# Designing a helical minibinder for an ATPase delta subunit

A binder at this site had to cover aromatic and aliphatic side chains spread across helices and strands, while accommodating nearby lysines and the polar backbone of a glycine-containing loop. The target was F-type ATPase subunit delta from Katanobacteria, possibly a single domain of it. All structures and binding changes described here came from computation, and none was observed experimentally.

Target sequence: MKLLVTARESENILEESDTLLRSLYKVEDGNFDNEYPRTTSIKPLFEELHVDVRNKQQVEKALNDIRDTLKDSQKIQLTVAFVPNEKFLDKLKIWTEQNVGTNVILDIQTDLGILGGVKLVFNGLYKDFSLIAKLSNYFKEYNNVSQLPR

Starting binder, 64 residues: QEYTEEEIMVMFAYFIFEEMLEEIRERGEEGGEEVAILLEILIEAFMEFEEEARRIMRRRRRRQ

Here is the predicted structure of the unmutated complex.
């Protein structure tokens, strides 16, 4: 299974999946037939994947496959200096699929204080490509050299 | 899979800087001096790793 989602989408998928799994074999209030149409992430995903929601074994398998895929996905945190809109997120997802791959969770955070650029966390590695960091380093180098760089 | 984690991080940084530069250029036609200053700062920061980012992406294409 191939997923490329934001961290917010992943959290919603997992929450809805847990709710549906608990309700799958119950007949009381909150059963699957009541919960499934109200989902914002699972229902569209099942429709895209052509899951037969009347087949409980197929539903359970699909939910478990989704959970396993998200568990094994690479998580990349990006801290940017702006609030992402849909256009940006769509471009980022397309670019990620083409250049990095699928089964990626994009955790996008906003910090206006970095002024620009990006801070990245991936597999325990941290890189600070922010403008605020570059300006701080430039200021230190300027004071040490007493001249502007070439 | 073909790239190290650090290479992937440089590629994401390149994407983010390109997106910010494009957005500022679009606003720069309407935004005036403040936008031009931000564009110069972003271009200067971007140039520090541009060569490495381009090399990494070119390497991907050669393997095809």
């Amino acid at each position: 299974m191939k997923l490329l989602v934001t961290a917010r989408e992943s959290e919603n998928i997992l929450e809805e999946s847990d709710t549906l799994l608990r309700s799958l074999y119950k007949v009381e209030d909150g059963n699957f037939d009541n919960e499934y149409p109200r989902t914002t992430s699972i229902k569209p995903l099942f429709e895209e994947l052509h899951v037969d929601v009347r087949n409980k074994q197929q539903v359970e398998k699909a939910l478990n496959d989704i959970r396993d895929t998200l568990k094994d996905s690479q998580k990349i945190q990006l801290t940017v200096a702006f609030v992402p809109n849909e256009k940006f997120l769509d471009k980022l997802k397309i670019w990620t699929e083409q250049n990095v791959g699928t089964n990626v969770i994009l955790d996008i955070q906003t910090d206006l204080g970095i002024l620009g650029g990006v801070k990245l966390v991936f597999n325990g590695l941290y890189k600070d490509f922010s403008l605020i960091a570059k300006l701080s380093n430039y200021f230190k180098e300027y004071n040490n050299v007493s001249q502007l760089p070439r | 899979q073909e790239y190290t984690e650090e290479e992937i991080m440089v590629m994401f940084a390149y994407f983010i800087f390109e997106e910010m530069l494009e957005e500022i250029r679009e606003r720069g036609e309407e935004g005036g001096e403040e936008v031009a200053i931000l564009l110069e700062i972003l271009i200067e920061a971007f140039m520090e790793f541009e060569e490495e980012a381009r090399r990494i992406m070119r390497r991907r294409r050669r393997r095809q």

The binder's first helix laid Met9, Phe12, Phe15 and Ile16 against the target's hydrophobic surface, and its second helix reached target Leu131 and Lys134. Every mutation was made in the binder and judged against the reference, the best design up to that point.

Trial 1. With Glu5 to Ala, Met11 to Val and Phe15 to Met, the binder was predicted to bind about as avidly as the starting design, which remained the reference. Ala5 lost the hydrogen bond to target Asn123, and Val11 no longer reached target Asn99. Met15 kept the phenylalanine's partners, suggesting that a long, flexible nonpolar chain could stand in for the ring.

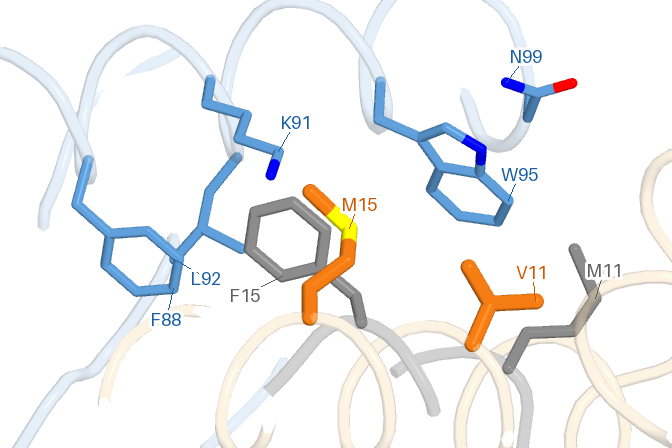
Binder Phe15 to Met and Met11 to Val near target Phe88, Trp95 and Asn99, with old side chains gray, new ones orange and target residues blue. Here and below, any dashes link polar atoms that lie close in one sampled model; the text goes by what most predictions agree on, which may be fewer bonds.

Trial 2. With Ile8 to Trp and Met11 to Thr, the modeled association deteriorated sharply. No reliable binding arrangement emerged. Ile8 had rested against target Val100 and Phe122, where an indole may have been too bulky, but the more polar Thr11 could also have been responsible.

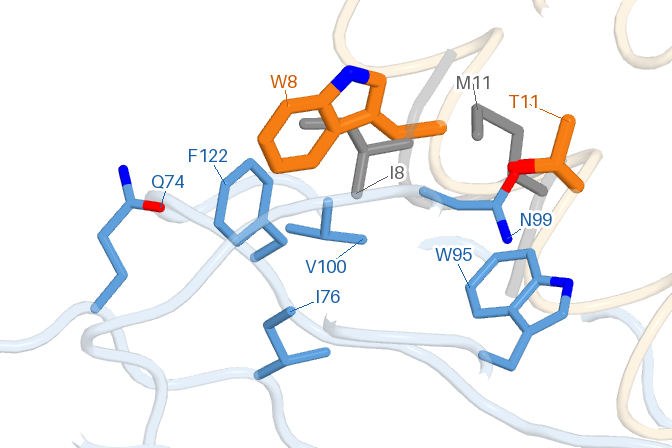
Ile8 to Trp and Met11 to Thr near target Trp95, Val100 and Phe122.

Trial 3. The modeled complex suggested that Phe15 to Leu and Met57 to Gln loosened binding. Phe15 had touched target Phe88, Lys91, Leu92 and Trp95, whereas the shorter leucine reached only Trp95. Met57 had merely grazed that tryptophan, so lost packing at position 15 seemed the likelier cause.

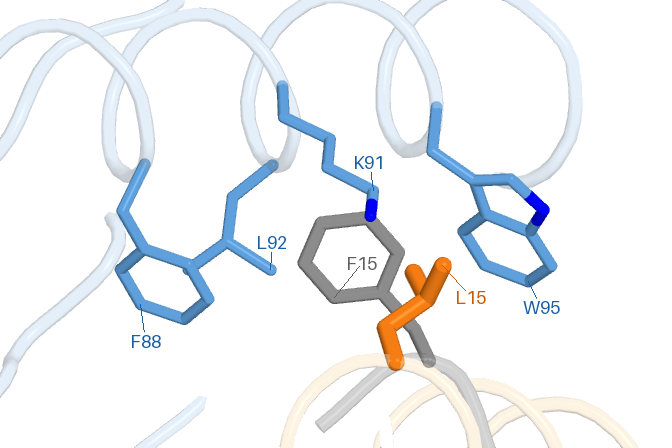
Phe15 to Leu near target Phe88, Lys91, Leu92 and Trp95.

Trial 4. With Phe15 to Trp and Phe17 to Asn, predicted affinity fell. Trp15 retained the old contacts, but Asn17 scarcely reached target Gly117. Glycine leaves its backbone open to a covering ring, so losing that cover may have mattered, although a poorly fitting Trp15 could not be excluded.

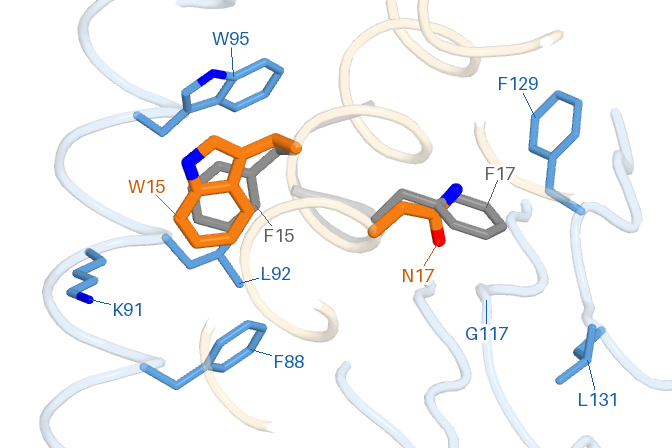
Phe15 to Trp and Phe17 to Asn near target Phe88, Trp95 and Gly117.

Trial 5. The computed effect of Glu6 to Ser and Phe15 to Met was unfavorable. Serine largely gave up the glutamate's contact with target Lys127, and this time Met15 missed target Phe88. Because Met15 had appeared in the neutral first trial, suspicion leaned toward the serine.

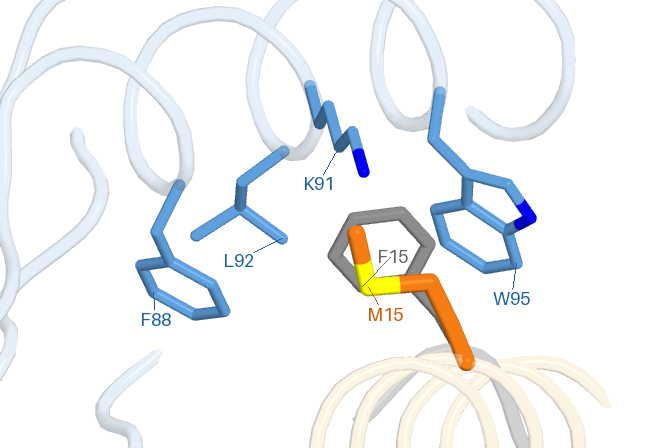
Phe15 to Met near target Phe88, Lys91, Leu92 and Trp95.

Trial 6. Glu6 to His and Phe17 to Leu greatly decreased predicted affinity. The local contacts did not explain this, since His6 hydrogen-bonded to target Lys127 and Leu17 still lay against target Gly117. Farther away, the salt bridge from binder Glu48 to target Lys134 disappeared.

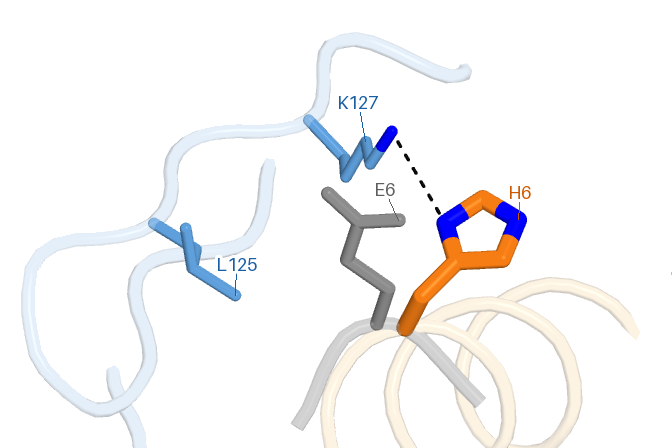
Glu6 to His near target Leu125 and Lys127.

Trial 7. With Glu5 to Pro, Met11 to Ile and Met20 to Gln, the binder was expected to bind more avidly than the reference. Met20 had simply touched target Gly116, whereas Gln20 lay against target Phe82 and hydrogen-bonded to the backbone of Leu115 and Gly117, as suits an amide beside an exposed loop. Pro5, near the helix start where proline is readily tolerated, kept contact with target Phe122 and Asn123 without the hydrogen bond. Ile11 retained target Trp95, and binder Tyr3 settled against Trp95 and Asn99. Individual contributions could not be separated, and all three mutations entered the new reference.

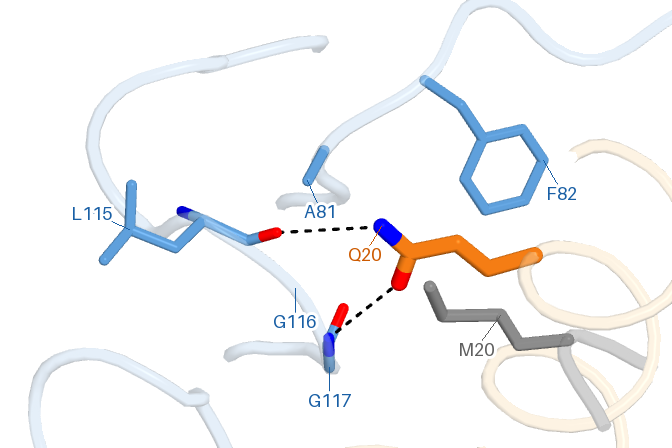
Met20 to Gln near target Phe82, Leu115, Gly116 and Gly117.

Trial 8. With Pro5 to Ala, Gln20 to Phe and Arg60 to Ile, the predicted association deteriorated severely. The binder could not be placed with confidence. Phenylalanine could not reproduce the glutamine's hydrogen bonds to the target loop, a plausible cause, though the other mutations may have contributed.

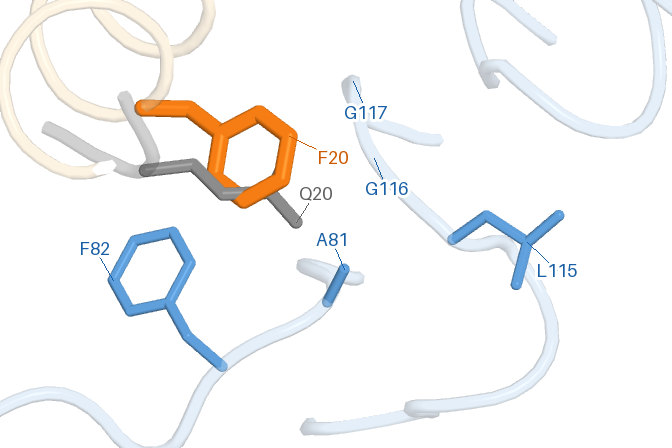
Gln20 to Phe near target Phe82, Leu115 and Gly117.

Trial 9. Modeling suggested that Phe15 to Lys, Ile16 to Leu and Glu48 to Asp loosened binding greatly. Again the geometry of the complex was uncertain. Lys15 would have brought positive charge to a largely nonpolar patch beside target Lys91. The other mutations might have disturbed packing around target Val80 and Val118 and the salt bridge to Lys134.

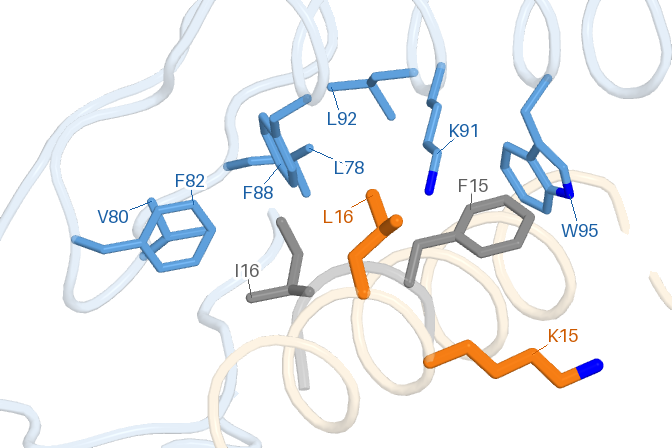
Ile16 to Leu and Phe15 to Lys near target Val80, Phe88, Lys91 and Trp95.

Trial 10. With Glu6 to Ser alone, computed affinity fell steeply. Glu6 had lain against target Leu125 in this reference, and serine only brushed it and Lys127. Histidine had kept contact at this position in another unfavorable design, so the glutamate's charge may have mattered as well as its reach.

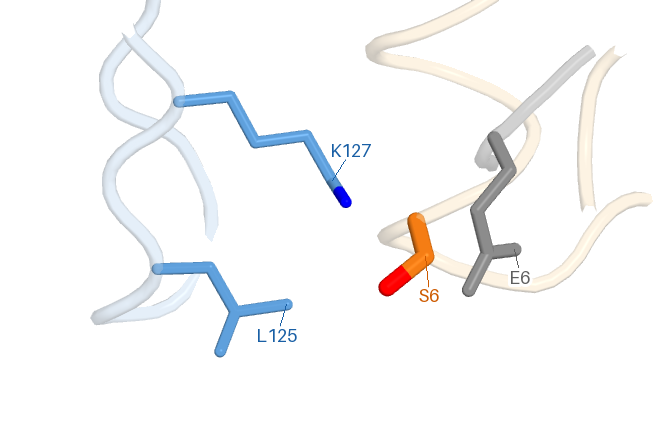
Glu6 to Ser near target Leu125 and Lys127.

Trial 11. The predicted effect of Pro5 to Asp, Phe12 to Tyr and Phe17 to Trp was strongly unfavorable. Yet each new residue added a hydrogen bond with the target: Asp5 to Asn123, Tyr12 to Thr96 and Trp17 to the Phe129 backbone. Burying a hydroxyl among target Ile76, Leu78, Leu92 and Trp95 may have cost more than its bond repaid, although that mutation was never tested alone.

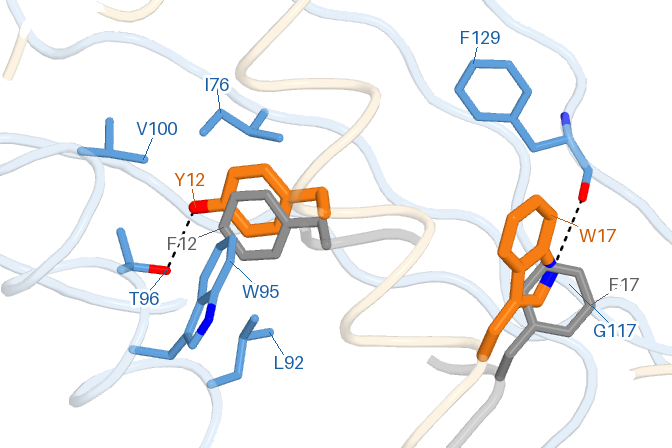
Phe12 to Tyr and Phe17 to Trp near target Leu92, Thr96, Gly117 and Phe129.

Trial 12. Glu2 to Tyr and Phe17 to Tyr increased predicted affinity. Tyr17 kept a ring over target Gly117 and added a hydrogen bond to the Phe129 backbone, while Tyr2 only skimmed target Asn99. The contacts pointed to position 17 without proving it, especially as Trp17 had made a similar bond. Both tyrosines were carried into the new reference.

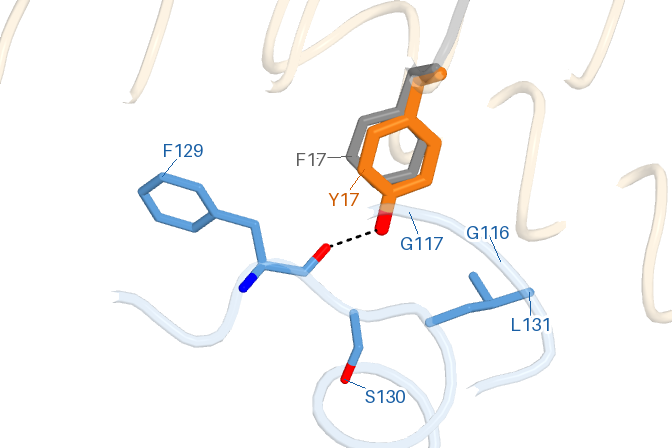
Phe17 to Tyr near target Gly117 and Phe129.

Trial 13. With Tyr17 to Asp, the binder was expected to bind far less avidly. Aspartate formed a salt bridge with target Lys134 but surrendered both the Gly117 packing and the backbone hydrogen bond. An ion pair was apparently a poor exchange for the phenolic ring.

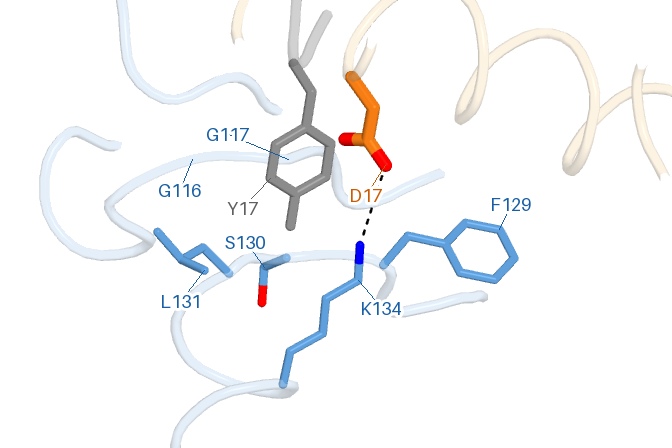
Tyr17 to Asp near target Gly117, Phe129 and Lys134.

Trial 14. With Pro5 to Ala, Ile11 to Met and Ala45 to Gly, the modeled association deteriorated markedly. Ala5 lost target Asn123, and Met11 regained target Asn99 while binder Tyr3 left it and Trp95. Gly45 lost contact with target Lys134 and, being flexible, may also have destabilized the second helix.

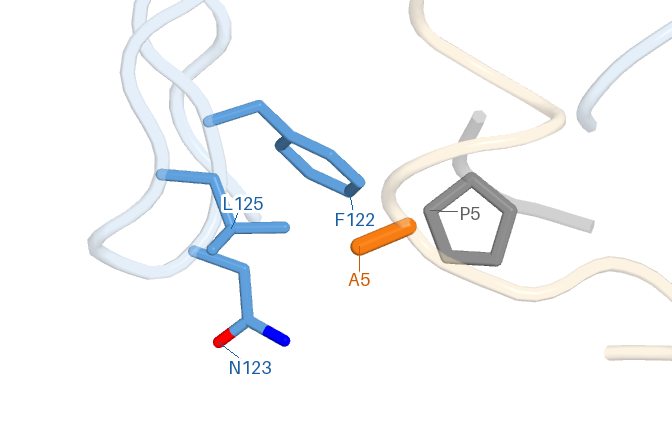
Pro5 to Ala near target Phe122 and Asn123.

Trial 15. The modeled complex indicated that Tyr3 to Glu loosened binding. The tyrosine had reached from the binder's N-terminal loop to target Trp95 and Asn99, whereas glutamate found no lasting partner. Salt bridges gained elsewhere with target Lys91 apparently did not make up for the aromatic packing.

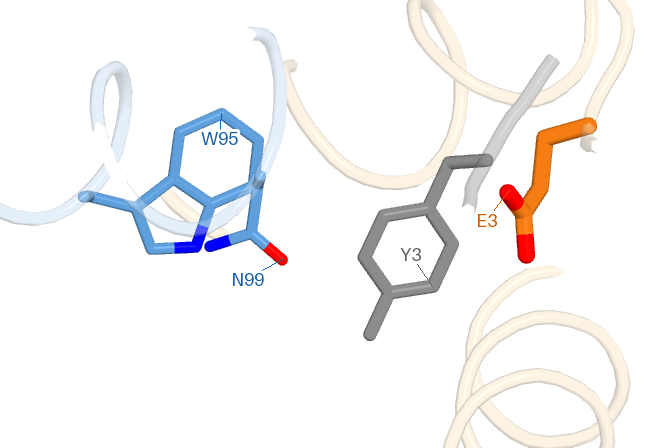
Tyr3 to Glu near target Trp95 and Asn99.

Trial 16. With Tyr3 to Arg and Glu29 to Asp, predicted affinity dropped sharply. Arg3 hydrogen-bonded to the backbone of target Asn99 but abandoned Trp95, and position 29 stayed clear of the target. Neither charge at position 3 seemed to replace the ring.

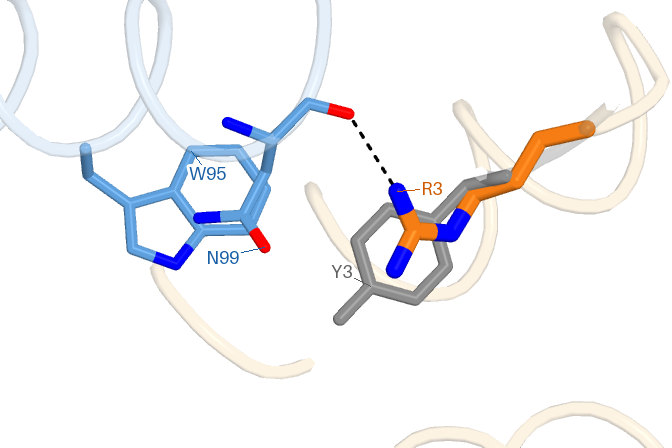
Tyr3 to Arg near target Trp95 and Asn99.

Trial 17. The computed effect of Leu42 to Phe was favorable. Both side chains touched target Leu131, and a few contacts elsewhere were lost, so the contacts alone did not account for the gain. The larger ring may have filled the space beside that leucine better. Phe42 joined the reference.

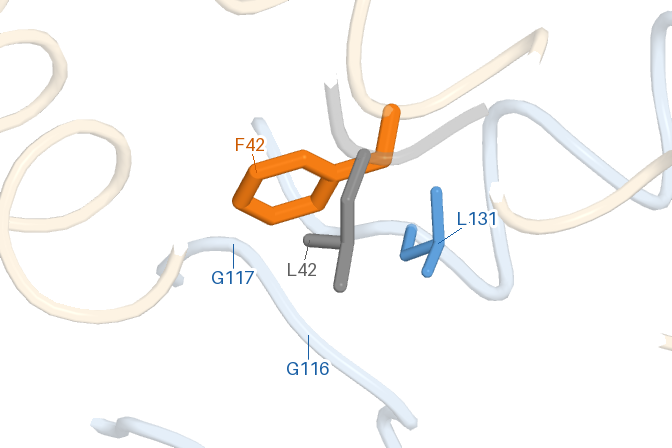
Leu42 to Phe near target Gly116, Gly117 and Leu131.

Trial 18. Ile8 to Ala, Leu38 to Ile and Ile41 to Arg greatly decreased predicted affinity. Ala8 kept target Phe122 but lost Trp95 and Val100. Ile38 and Arg41 no longer engaged the target helix bearing Leu131, Leu135 and Tyr138. Nonpolar packing thus shrank on both binder helices, and either loss could have contributed.

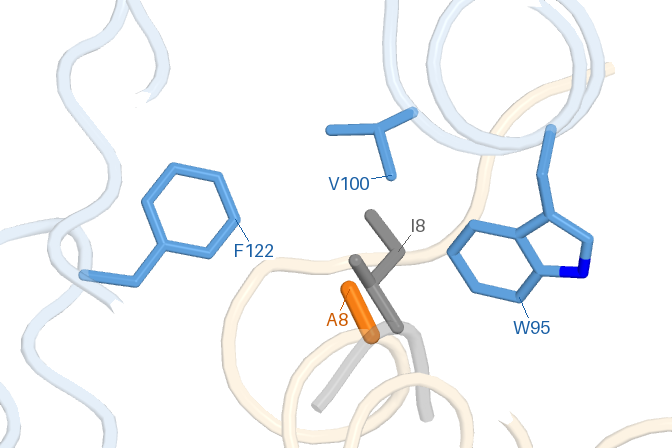
Ile8 to Ala near target Trp95, Val100 and Phe122.

The best design was that of trial 17, carrying Glu2 to Tyr, Glu5 to Pro, Met11 to Ile, Phe17 to Tyr, Met20 to Gln and Leu42 to Phe. Its interface was modeled with confidence, and it was predicted to bind far better than the starting design.

Final sequence: QYYTPEEIMVIFAYFIYEEQLEEIRERGEEGGEEVAILLEIFIEAFMEFEEEARRIMRRRRRRQ

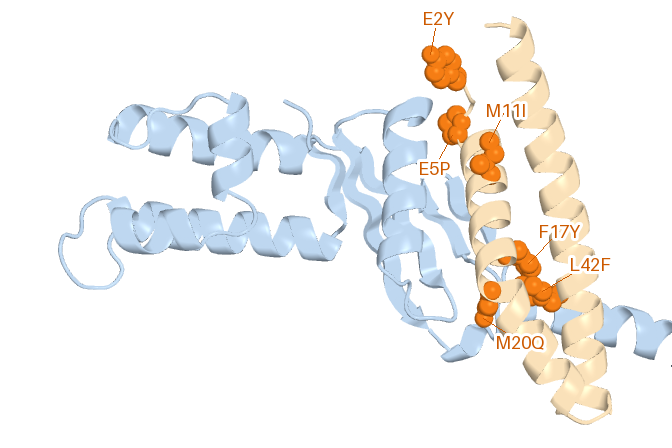
The final complex, with the target pale blue, the binder pale orange and side chains that differ from the start shown as orange spheres.

The predictions favored a nonpolar core on the binder's first helix: Ile8 and Met9 against target Phe122, Phe12 and Phe15 around target Leu92 and Trp95, and Ile16 against target Val80 and Val118. On the second helix, they favored hydrophobic Leu38, Ile41 and Phe42 against target Leu131, with Ala45 beside Lys134. At the margins, they favored an aromatic Tyr3 on target Trp95, a long acidic Glu6 near target Leu125 and Lys127, and side chains that both packed and hydrogen-bonded to target backbone, namely Tyr17 and Gln20.

Single mutations argued against serine at binder position 6, glutamate at 3 and aspartate at 17. Combined mutations cautioned, less conclusively, against resizing Ile8, introducing glycine at 45, or placing polar or charged groups at 12, 15 and 41. New hydrogen bonds and salt bridges were not favored when they came at the expense of nonpolar packing.